# Reading an antibody interface with ribosomal protein bS16

The starting design is an antibody Fv that sits across a positively charged face of the small ribosomal subunit protein bS16 from Candidatus Desantisbacteria. Structures and binding effects here all come from computation, so treat them as plausible guesses, not measurements.

Target: MLKIRLRRMGKINRPYYKIVVCNSSVASKTGKYIDTVGQYIPKRKPPVIEINREKLDSWVKKGAAVSDTVGFLLKSGRSVEEEKPAVVTEAAGTSG

Starting design: VH: EVKLVESGGGLVKPGGSLKLSCAASGFTLSNSFMSWVRQTADKRLEWVASINQEGGTDYSGSVKGRFTISRDIARNILYLQMSSLRSEDTAMYYCAREGLFVAAFAYWGQGTLVTVSA VL: DVVVTQTPLSLPVSLGDQASISCRSSQSLLDDDDVAYLEWYLQKPGQSPKLLIYKVSIRASGVPDRFSGSGSGTDFTLKISRVEAEDLGVYYCFQSSADPATFGGGTKLEIK

A model of the two together, with the target as the first chain:
Amino acid sequence: MLKIRLRRMGKINRPYYKIVVCNSSVASKTGKYIDTVGQYIPKRKPPVIEINREKLDSWVKKGAAVSDTVGFLLKSGRSVEEEKPAVVTEAAGTSG
Amino acid sequence: EVKLVESGGGLVKPGGSLKLSCAASGFTLSNSFMSWVRQTADKRLEWVASINQEGGTDYSGSVKGRFTISRDIARNILYLQMSSLRSEDTAMYYCAREGLFVAAFAYWGQGTLVTVSA
Amino acid sequence: DVVVTQTPLSLPVSLGDQASISCRSSQSLLDDDDVAYLEWYLQKPGQSPKLLIYKVSIRASGVPDRFSGSGSGTDFTLKISRVEAEDLGVYYCFQSSADPATFGGGTKLEIK
């Protein structure tokens, strides 16, 4: 199953994320991903959210499921098709 | 349910080595930012090491060059290889997982005790 | 290294009291990135630490609203508006804004 999800990069004090497309069964065993569709830099003020919406939509058309966390960023952020200012003040919508 | 279970602690002499394990369930290590945090007898907490989703590692200065964080993604086990152990490394060692978006230790195991003494 | 200093070391309270715990950083936790990564954890007796607050003021899932965090720069505060028995234990602040990431020394919340 194709998924679009966050991939946590950086060090403990410098968090950032790639927004990646992966095959979820293969990726859970190997950590491999197919493509990168954006980035999220939460430490910035405002947070940087850069999503190539054309590329993301192409993968969704191919059957990729958008993770809850990427779905939250899409609702809170701006598209990168024209300009890419970040506007997200994140809320921790995930509970554990 | 997210669950973290540490093992491999014990008594070791100064200069010795020990390998800690953290068995993870309810999530995959390939999708996680993982850390080791230790607690000394005086209840002080110290961040020890972290590994990001690409396998990039980071260490506190007190353990750099002596400890190695690693993971087995297929078995879903996080490791801490400890070498050149000193008495000040005596602590309860916790495995911790960052919550996504949260960028904080949202999940902790119960810990495994390492005692370094002659 | 960045030192975070908690006060008080011990905070005796009666149930229902308001409690306030301070965390002070040896340097500002704000830099070019602008966002402070300052967290609060509670460790109850015999248990592992549990996340209460992250990014200074955001409550973790399942944390009651009687807990609140505030502060900026070098000075941060955790407040408990009405202390309950399950709130007793040791509270730690943690910063991951500066390298290396460091914990405070802890504040024991206990019954008078």
């Amino acid at each position: 199953m194709l998924k679009i999800r966050l991939r946590r990069m950086g060090k403990i004090n410098r968090p950032y994320y790639k927004i990646v497309v992966c095959n979820s069964s293969v990726a859970s065993k190997t950590g491999k991903y197919i493509d990168t569709v954006g980035q999220y830099i939460p430490k910035r003020k405002p947070p940087v959210i850069e999503i190539n919406r054309e590329k993301l939509d192409s993968w969704v058309k191919k059957g990729a499921a958008v993770s809850d966390t990427v779905g939250f960023l899409l609702k809170s952020g701006r598209s990168v098709e024209e300009e890419k200012p970040a506007v997200v003040t994140e809320a921790a919508g995930t509970s554990g | 349910e997210v669950k973290l279970v540490e093992s491999g602690g014990g008594l070791v002499k100064p200069g010795g080595s020990l390998k800690l394990s953290c068995a993870a369930s309810g999530f995959t290590l390939s999708n996680s930012f993982m850390s080791w945090v230790r607690q000394t007898a005086d209840k002080r907490l110290e961040w020890v090491a972290s590994i990001n989703q690409e396998g990039g590692t980071d260490y506190s200065g007190s353990v750099k060059g002596r400890f190695t964080i690693s993971r087995d993604i297929a078995r879903n086990i996080l490791y801490l290889q400890m070498s050149s152990l000193r008495s000040e490394d005596t602590a309860m060692y916790y495995c911790a997982r960052e919550g996504l978006f949260v960028a904080a230790f949202a999940y902790w195991g119960q810990g495994t005790l390492v005692t370094v003494s002659a | 290294d960045v030192v975070v200093t908690q006060t008080p070391l011990s905070l005796p309270v009666s149930l229902g009291d308001q409690a306030s715990i301070s965390c002070r950083s040896s340097q500002s936790l704000l830099d070019d990135d602008d966002v402070a990564y300052l967290e609060w954890y509670l460790q109850k007796p015999g248990q592992s630490p549990k996340l209460l607050i992250y990014k200074v003021s955001i409550r973790a899932s399942g944390v009651p609203d009687r807990f609140s965090g505030s502060g900026s720069g070098t000075d941060f505060t955790l407040k408990i508006s009405r202390v309950e028995a399950e709130d007793l234990g040791v509270y730690y602040c943690f910063q991951s804004s500066a390298d290396p990431a460091t914990f405070g020394g802890g504040t024991k919340l206990e019954i008078k």

Numbering runs sequentially along each chain. Heavy-chain CDR-H1 and CDR-H2 follow the target's R5–I12 segment, while CDR-H3 reaches a largely hydrophobic patch around L6, Y17 and Y40. Both chains surround target I12, and the light chain also meets K43. This design is the current lead until a variant improves on it.

## Light-chain V35A

Would light-chain V35A help or hurt the predicted interaction? Neither, really. In CDR-L1, valine has no consistent target contact and alanine only grazes K43, so there seems little to lose or gain. The swap is not kept.

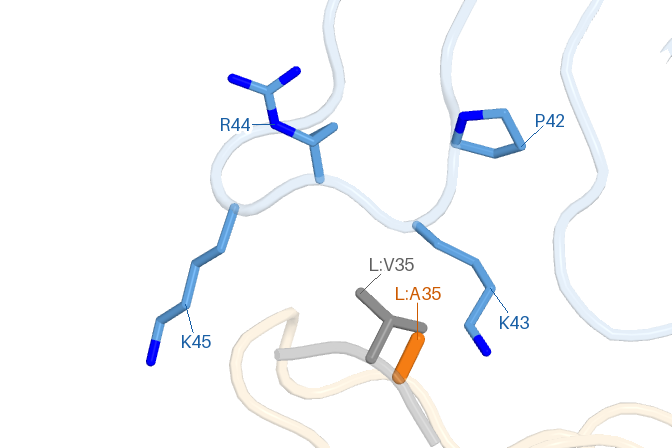
Light-chain V35A near target K43–K45, with the old side chain gray, the new one orange and target residues blue. In every panel, a dashed line is a polar contact in that particular model; the text follows the consensus of the predictions, so the two can differ.

## Heavy-chain E54M

Does heavy-chain E54M reduce predicted binding? Yes, sharply. The CDR-H2 glutamate forms salt bridges with target R7 and K18 and rests against M9. With methionine, the complex cannot be modelled reliably. A long, neutral side chain is probably a poor partner for these basic residues.

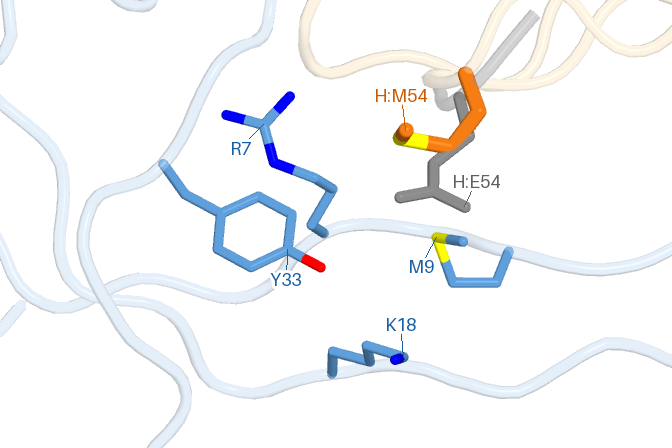
Heavy-chain E54M beside target R7, M9 and K18.

## Heavy-chain F33I

Relative to the current lead, is heavy-chain F33I expected to bind more tightly or more loosely? Much more loosely. The CDR-H1 phenylalanine lies against target R8, K11 and I12, whereas isoleucine yields no dependable placement. A smaller, branched side chain presumably cannot cover the same surface as a flat ring.

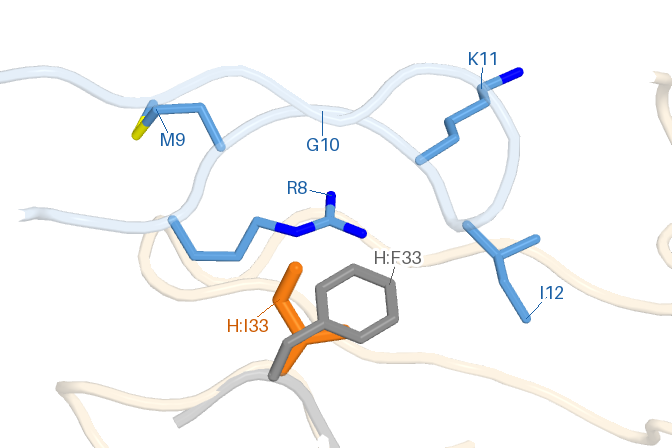
Heavy-chain F33I laid onto the earlier pose, near target R8, K11 and I12.

## Heavy-chain E54Q

True or false: heavy-chain E54Q would boost predicted affinity. False; it falls steeply, and the binding arrangement becomes uncertain. Glutamine has nearly the shape of glutamate but cannot form its salt bridges to target R7 and K18, suggesting that charge matters for a side chain this long.

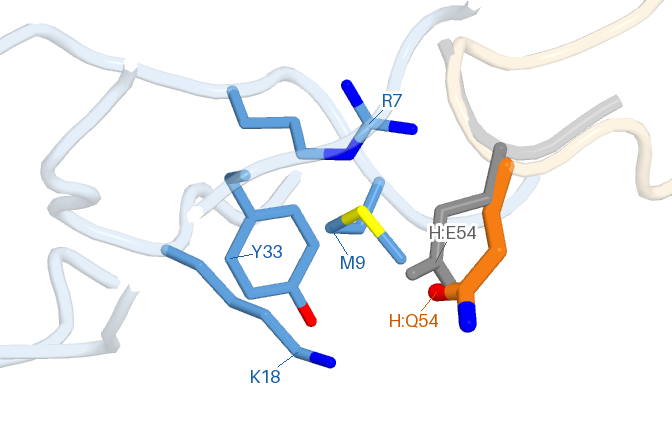
Heavy-chain E54Q beside target R7, M9 and K18.

## Light-chain D34E

Going by predicted binding, would I regret ordering light-chain D34E? No, it improves, and this variant becomes the current lead. The CDR-L1 aspartate brushes target K43 and K45; glutamate brushes R44 as well, while heavy-chain L100 loses touch with target T69. A longer acid may reach this basic loop more easily, but such faint contacts leave the gain largely unexplained.

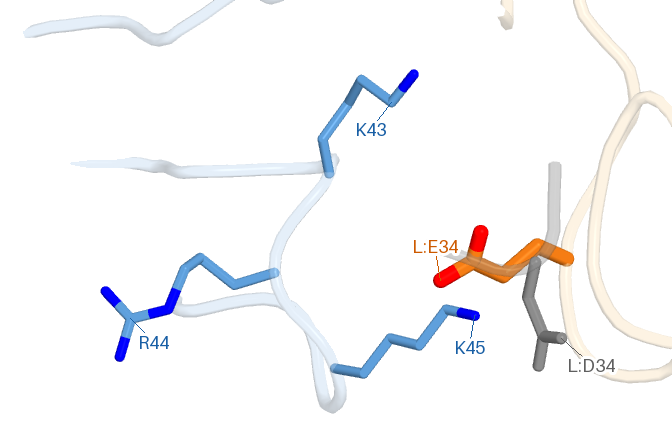
Light-chain D34E near target K43, R44 and K45, with the old binder laid onto the new pose.

## Heavy-chain E54F

Would heavy-chain E54F count as affinity maturation? No, it badly erodes predicted affinity. The salt bridges to target R7 and K18 give way to a complex too uncertain to interpret. Aromatic rings can pair with cations, but this one is probably too bulky or badly angled.

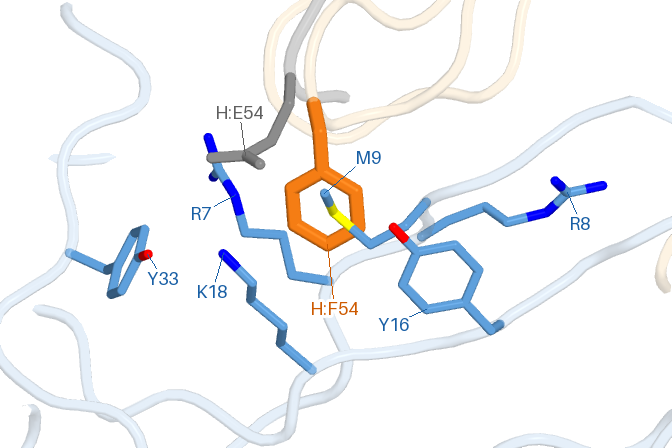
Heavy-chain E54F laid onto the earlier pose, near target R7, M9 and K18.

## Heavy-chain E54W

Would heavy-chain E54W help or hurt modelled binding? Hurt, severely, with no trustworthy docking left. Tryptophan removes the charge that pairs with target R7 and K18, and its larger ring system may crowd M9.

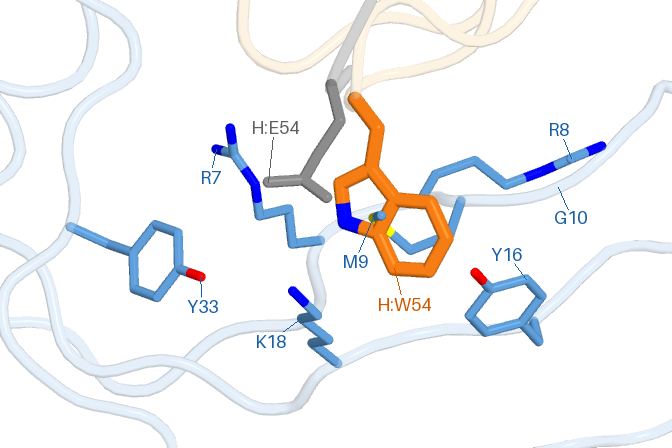
Heavy-chain E54W laid onto the earlier pose, near target R7, M9 and K18.

## Heavy-chain N52K

Does heavy-chain N52K reduce expected binding? Yes, greatly. The CDR-H2 asparagine touches target M9 and hydrogen-bonds to the G10 backbone. The lysine variant cannot be placed convincingly, perhaps because it is too long for that bond and brings positive charge to a basic surface.

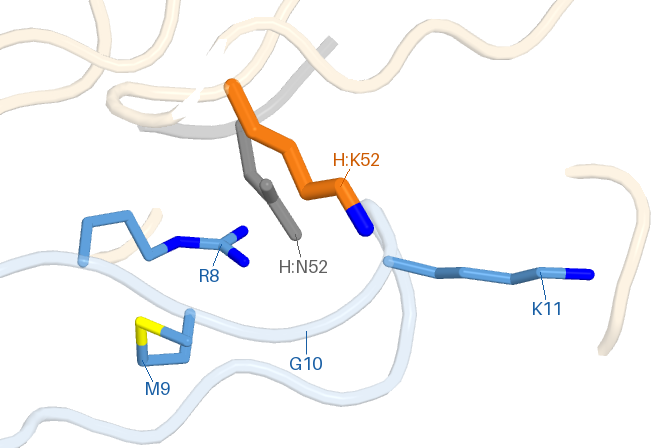
Heavy-chain N52K beside target M9, G10 and K11.

## Light-chain S96R

Against the current lead, is light-chain S96R predicted to be tighter or looser? Tighter, and the swap is carried forward. In CDR-L3, serine only skims target I12 and N13. Arginine presses against both and hydrogen-bonds to the I12 backbone, while heavy-chain L100 regains target T69. These gains apparently outweigh the like charge of target R8 nearby.

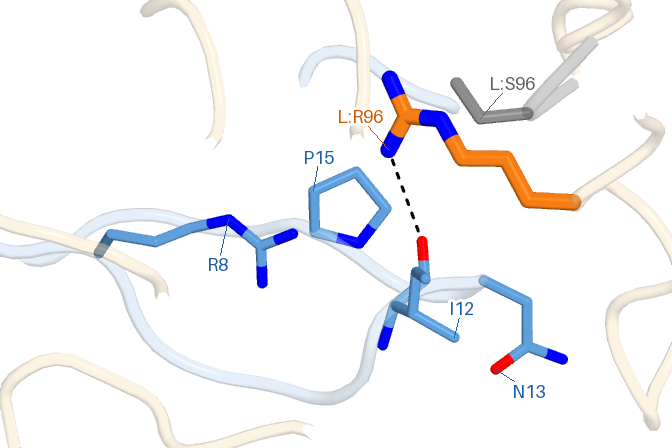
Light-chain S96R near target R8, I12 and N13.

## Light-chain S97G

True or false: light-chain S97G would raise computed affinity. False; it stays about level, and serine remains. This CDR-L3 position hydrogen-bonds to target K43 through its backbone, which glycine can do too. Elsewhere, heavy-chain contacts with target R7 and R8 grow, while light-chain E34 loses a salt bridge to target R14.

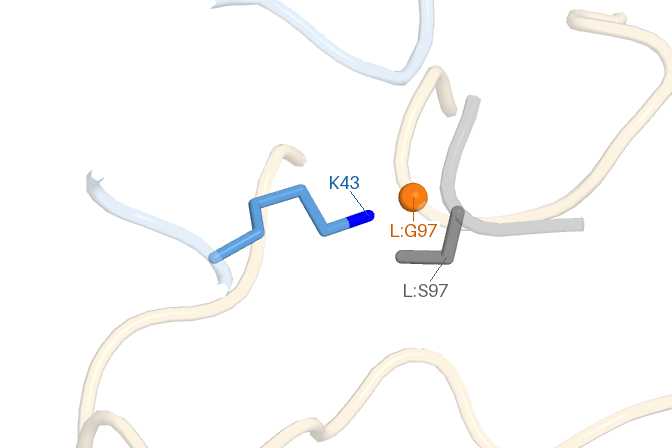
Light-chain S97G beside target K43.

## Heavy-chain Q53A + F101L

Would I regret ordering heavy-chain Q53A + F101L? No, predicted binding improves, making this the current lead. In CDR-H2, alanine gives up glutamine's contact with target R7 and its side-chain hydrogen bond to R8, but preserves the backbone pairing with R8. In CDR-H3, leucine meets the same target residues as phenylalanine: L6, Y17, Y40 and T69.

Heavy-chain E98 also settles against target R8, and L100 against L6. Smaller side chains may let the loops sit closer, though neither swap can be credited alone.

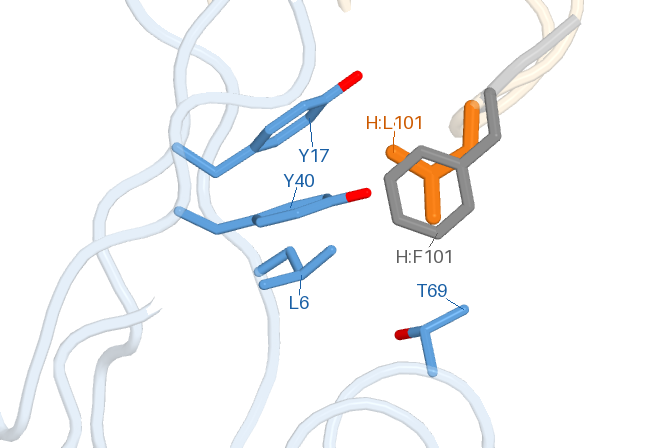
Heavy-chain F101L among target L6, Y17, Y40 and T69.

## Heavy-chain E54P + light-chain Y37D

Is heavy-chain E54P + light-chain Y37D an affinity-maturing change? No, predicted affinity stays roughly flat, and neither swap is kept. Proline loses the salt bridges to target R7 and K18 but nestles against R7 and M9. In CDR-L1, aspartate trades tyrosine's contacts with target P15 and K43 for a salt bridge to K43.

Heavy-chain E54 is therefore replaceable in this setting. Compact proline may fit where longer neutral residues do not, or the new salt bridge may compensate.

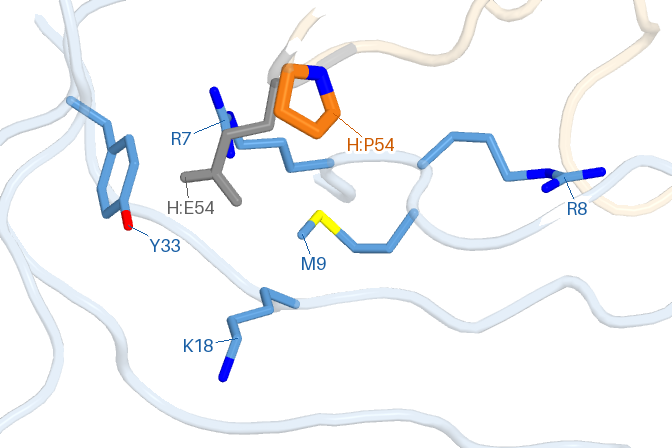
Heavy-chain E54P beside target R7, M9 and K18.

## Heavy-chain E98Y

Would heavy-chain E98Y help or hurt the predicted interaction? Hurt, by a wide margin. The CDR-H3 glutamate lies against target R8 and forms a salt bridge with it; tyrosine leaves no credible bound arrangement. Lost charge and added bulk could both be responsible.

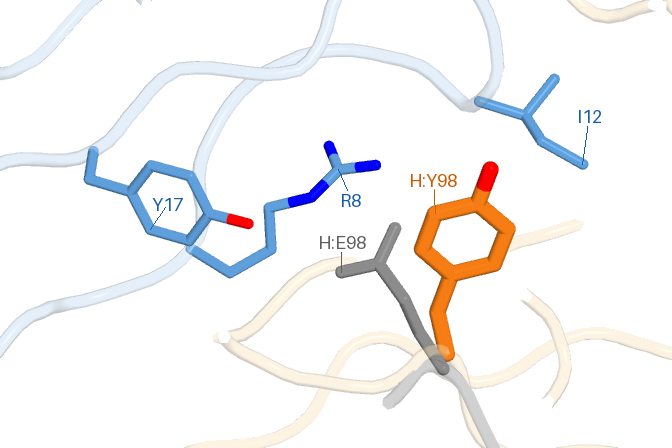
Heavy-chain E98Y laid onto the earlier pose, near target R8, I12 and Y17.

## Light-chain D99E

Does light-chain D99E reduce modelled binding? No, it holds about steady, and aspartate stays. The longer CDR-L3 side chain turns a glancing contact with target N13 into a firmer one, but this neutral partner offers no salt bridge, which may limit the benefit.

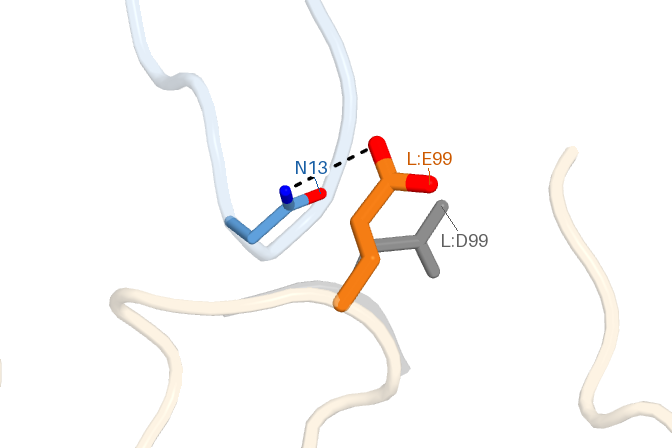
Light-chain D99E beside target N13.

## Heavy-chain S30V + light-chain Y37S

Is heavy-chain S30V + light-chain Y37S expected to be tighter or looser than the current lead? Neither; it roughly matches, so the lead stands. In CDR-H1, valine exchanges serine's hydrogen bond to the target A27 backbone for contact with T30 and G31, while heavy-chain I73 loses target K29 and T30. Light-chain S37 hydrogen-bonds to target K43 but gives up tyrosine's contact with P15. Gains and losses may cancel.

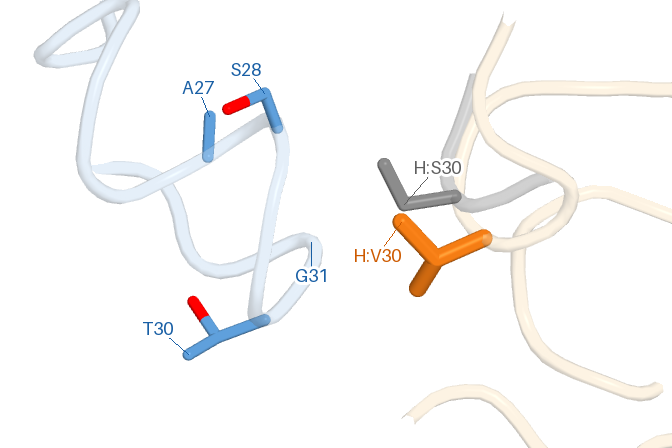
Heavy-chain S30V near target A27, T30 and G31.

## Heavy-chain S30K + light-chain V35N

True or false: heavy-chain S30K + light-chain V35N would strengthen predicted binding. False; it weakens, and the pair is dropped. Lysine touches target G31 but loses the hydrogen bond to A27. Light-chain V35 now contacts target K43 and K45 and pairs with the K43 backbone, whereas asparagine makes no lasting contact.

Heavy-chain E54 also loses its salt bridge to target R7, and I73 leaves target K29 and T30. Either swap could be responsible.

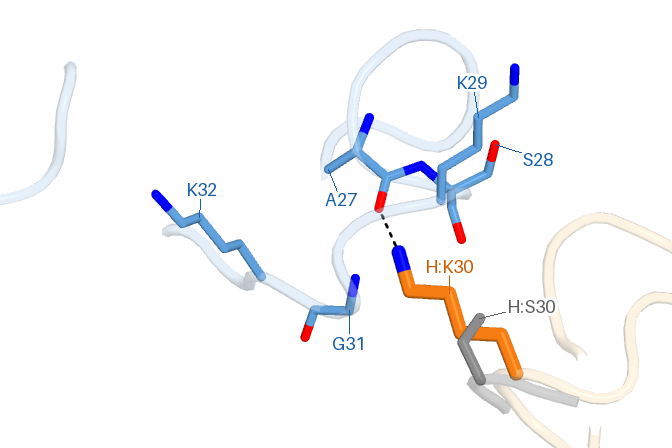
Heavy-chain S30K near target A27, K29 and G31.

## What bS16 wants from a binder

The best design carries heavy-chain Q53A + F101L and light-chain D34E + S96R. Its interface is modelled with confidence, and it is predicted to bind far better than the starting design.

Final design: VH: EVKLVESGGGLVKPGGSLKLSCAASGFTLSNSFMSWVRQTADKRLEWVASINAEGGTDYSGSVKGRFTISRDIARNILYLQMSSLRSEDTAMYYCAREGLLVAAFAYWGQGTLVTVSA VL: DVVVTQTPLSLPVSLGDQASISCRSSQSLLDDDEVAYLEWYLQKPGQSPKLLIYKVSIRASGVPDRFSGSGSGTDFTLKISRVEAEDLGVYYCFQRSADPATFGGGTKLEIK

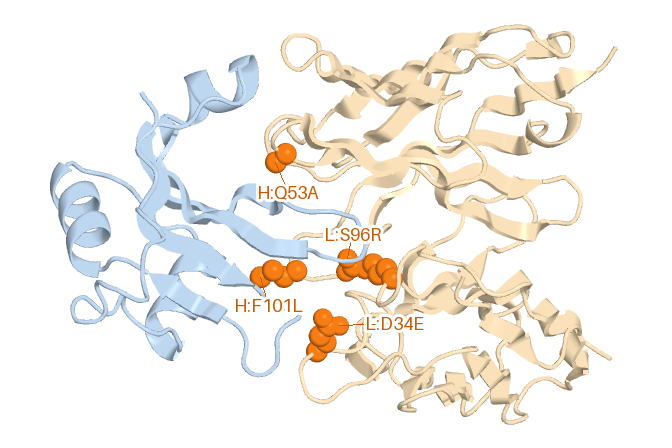
The final complex, with the target pale blue, the binder pale orange and side chains that differ from the start as orange spheres.

The predictions favor acids facing the target's basic residues: heavy-chain E54 at R7 and K18, heavy-chain E98 at R8, and light-chain E34 at K43. Along target R8–I12, they favor an aromatic ring at heavy-chain 33 and a short hydrogen-bonding residue at 52, with alanine sufficient for backbone pairing at 53. Heavy-chain leucines at 100 and 101 suit the patch around target L6 and Y17, while light-chain R96 supplies the reach to bond with the target I12 backbone.

Light-chain 97 and 99 tolerate modest changes, as does 37 in the pairs tried. The predictions argue against long or bulky neutral residues at heavy-chain 54, tyrosine at 98, isoleucine at 33 and lysine at 52, and against combining heavy-chain S30K with light-chain V35N. Positive charge is acceptable on this basic target, but apparently only where it makes useful contacts of its own.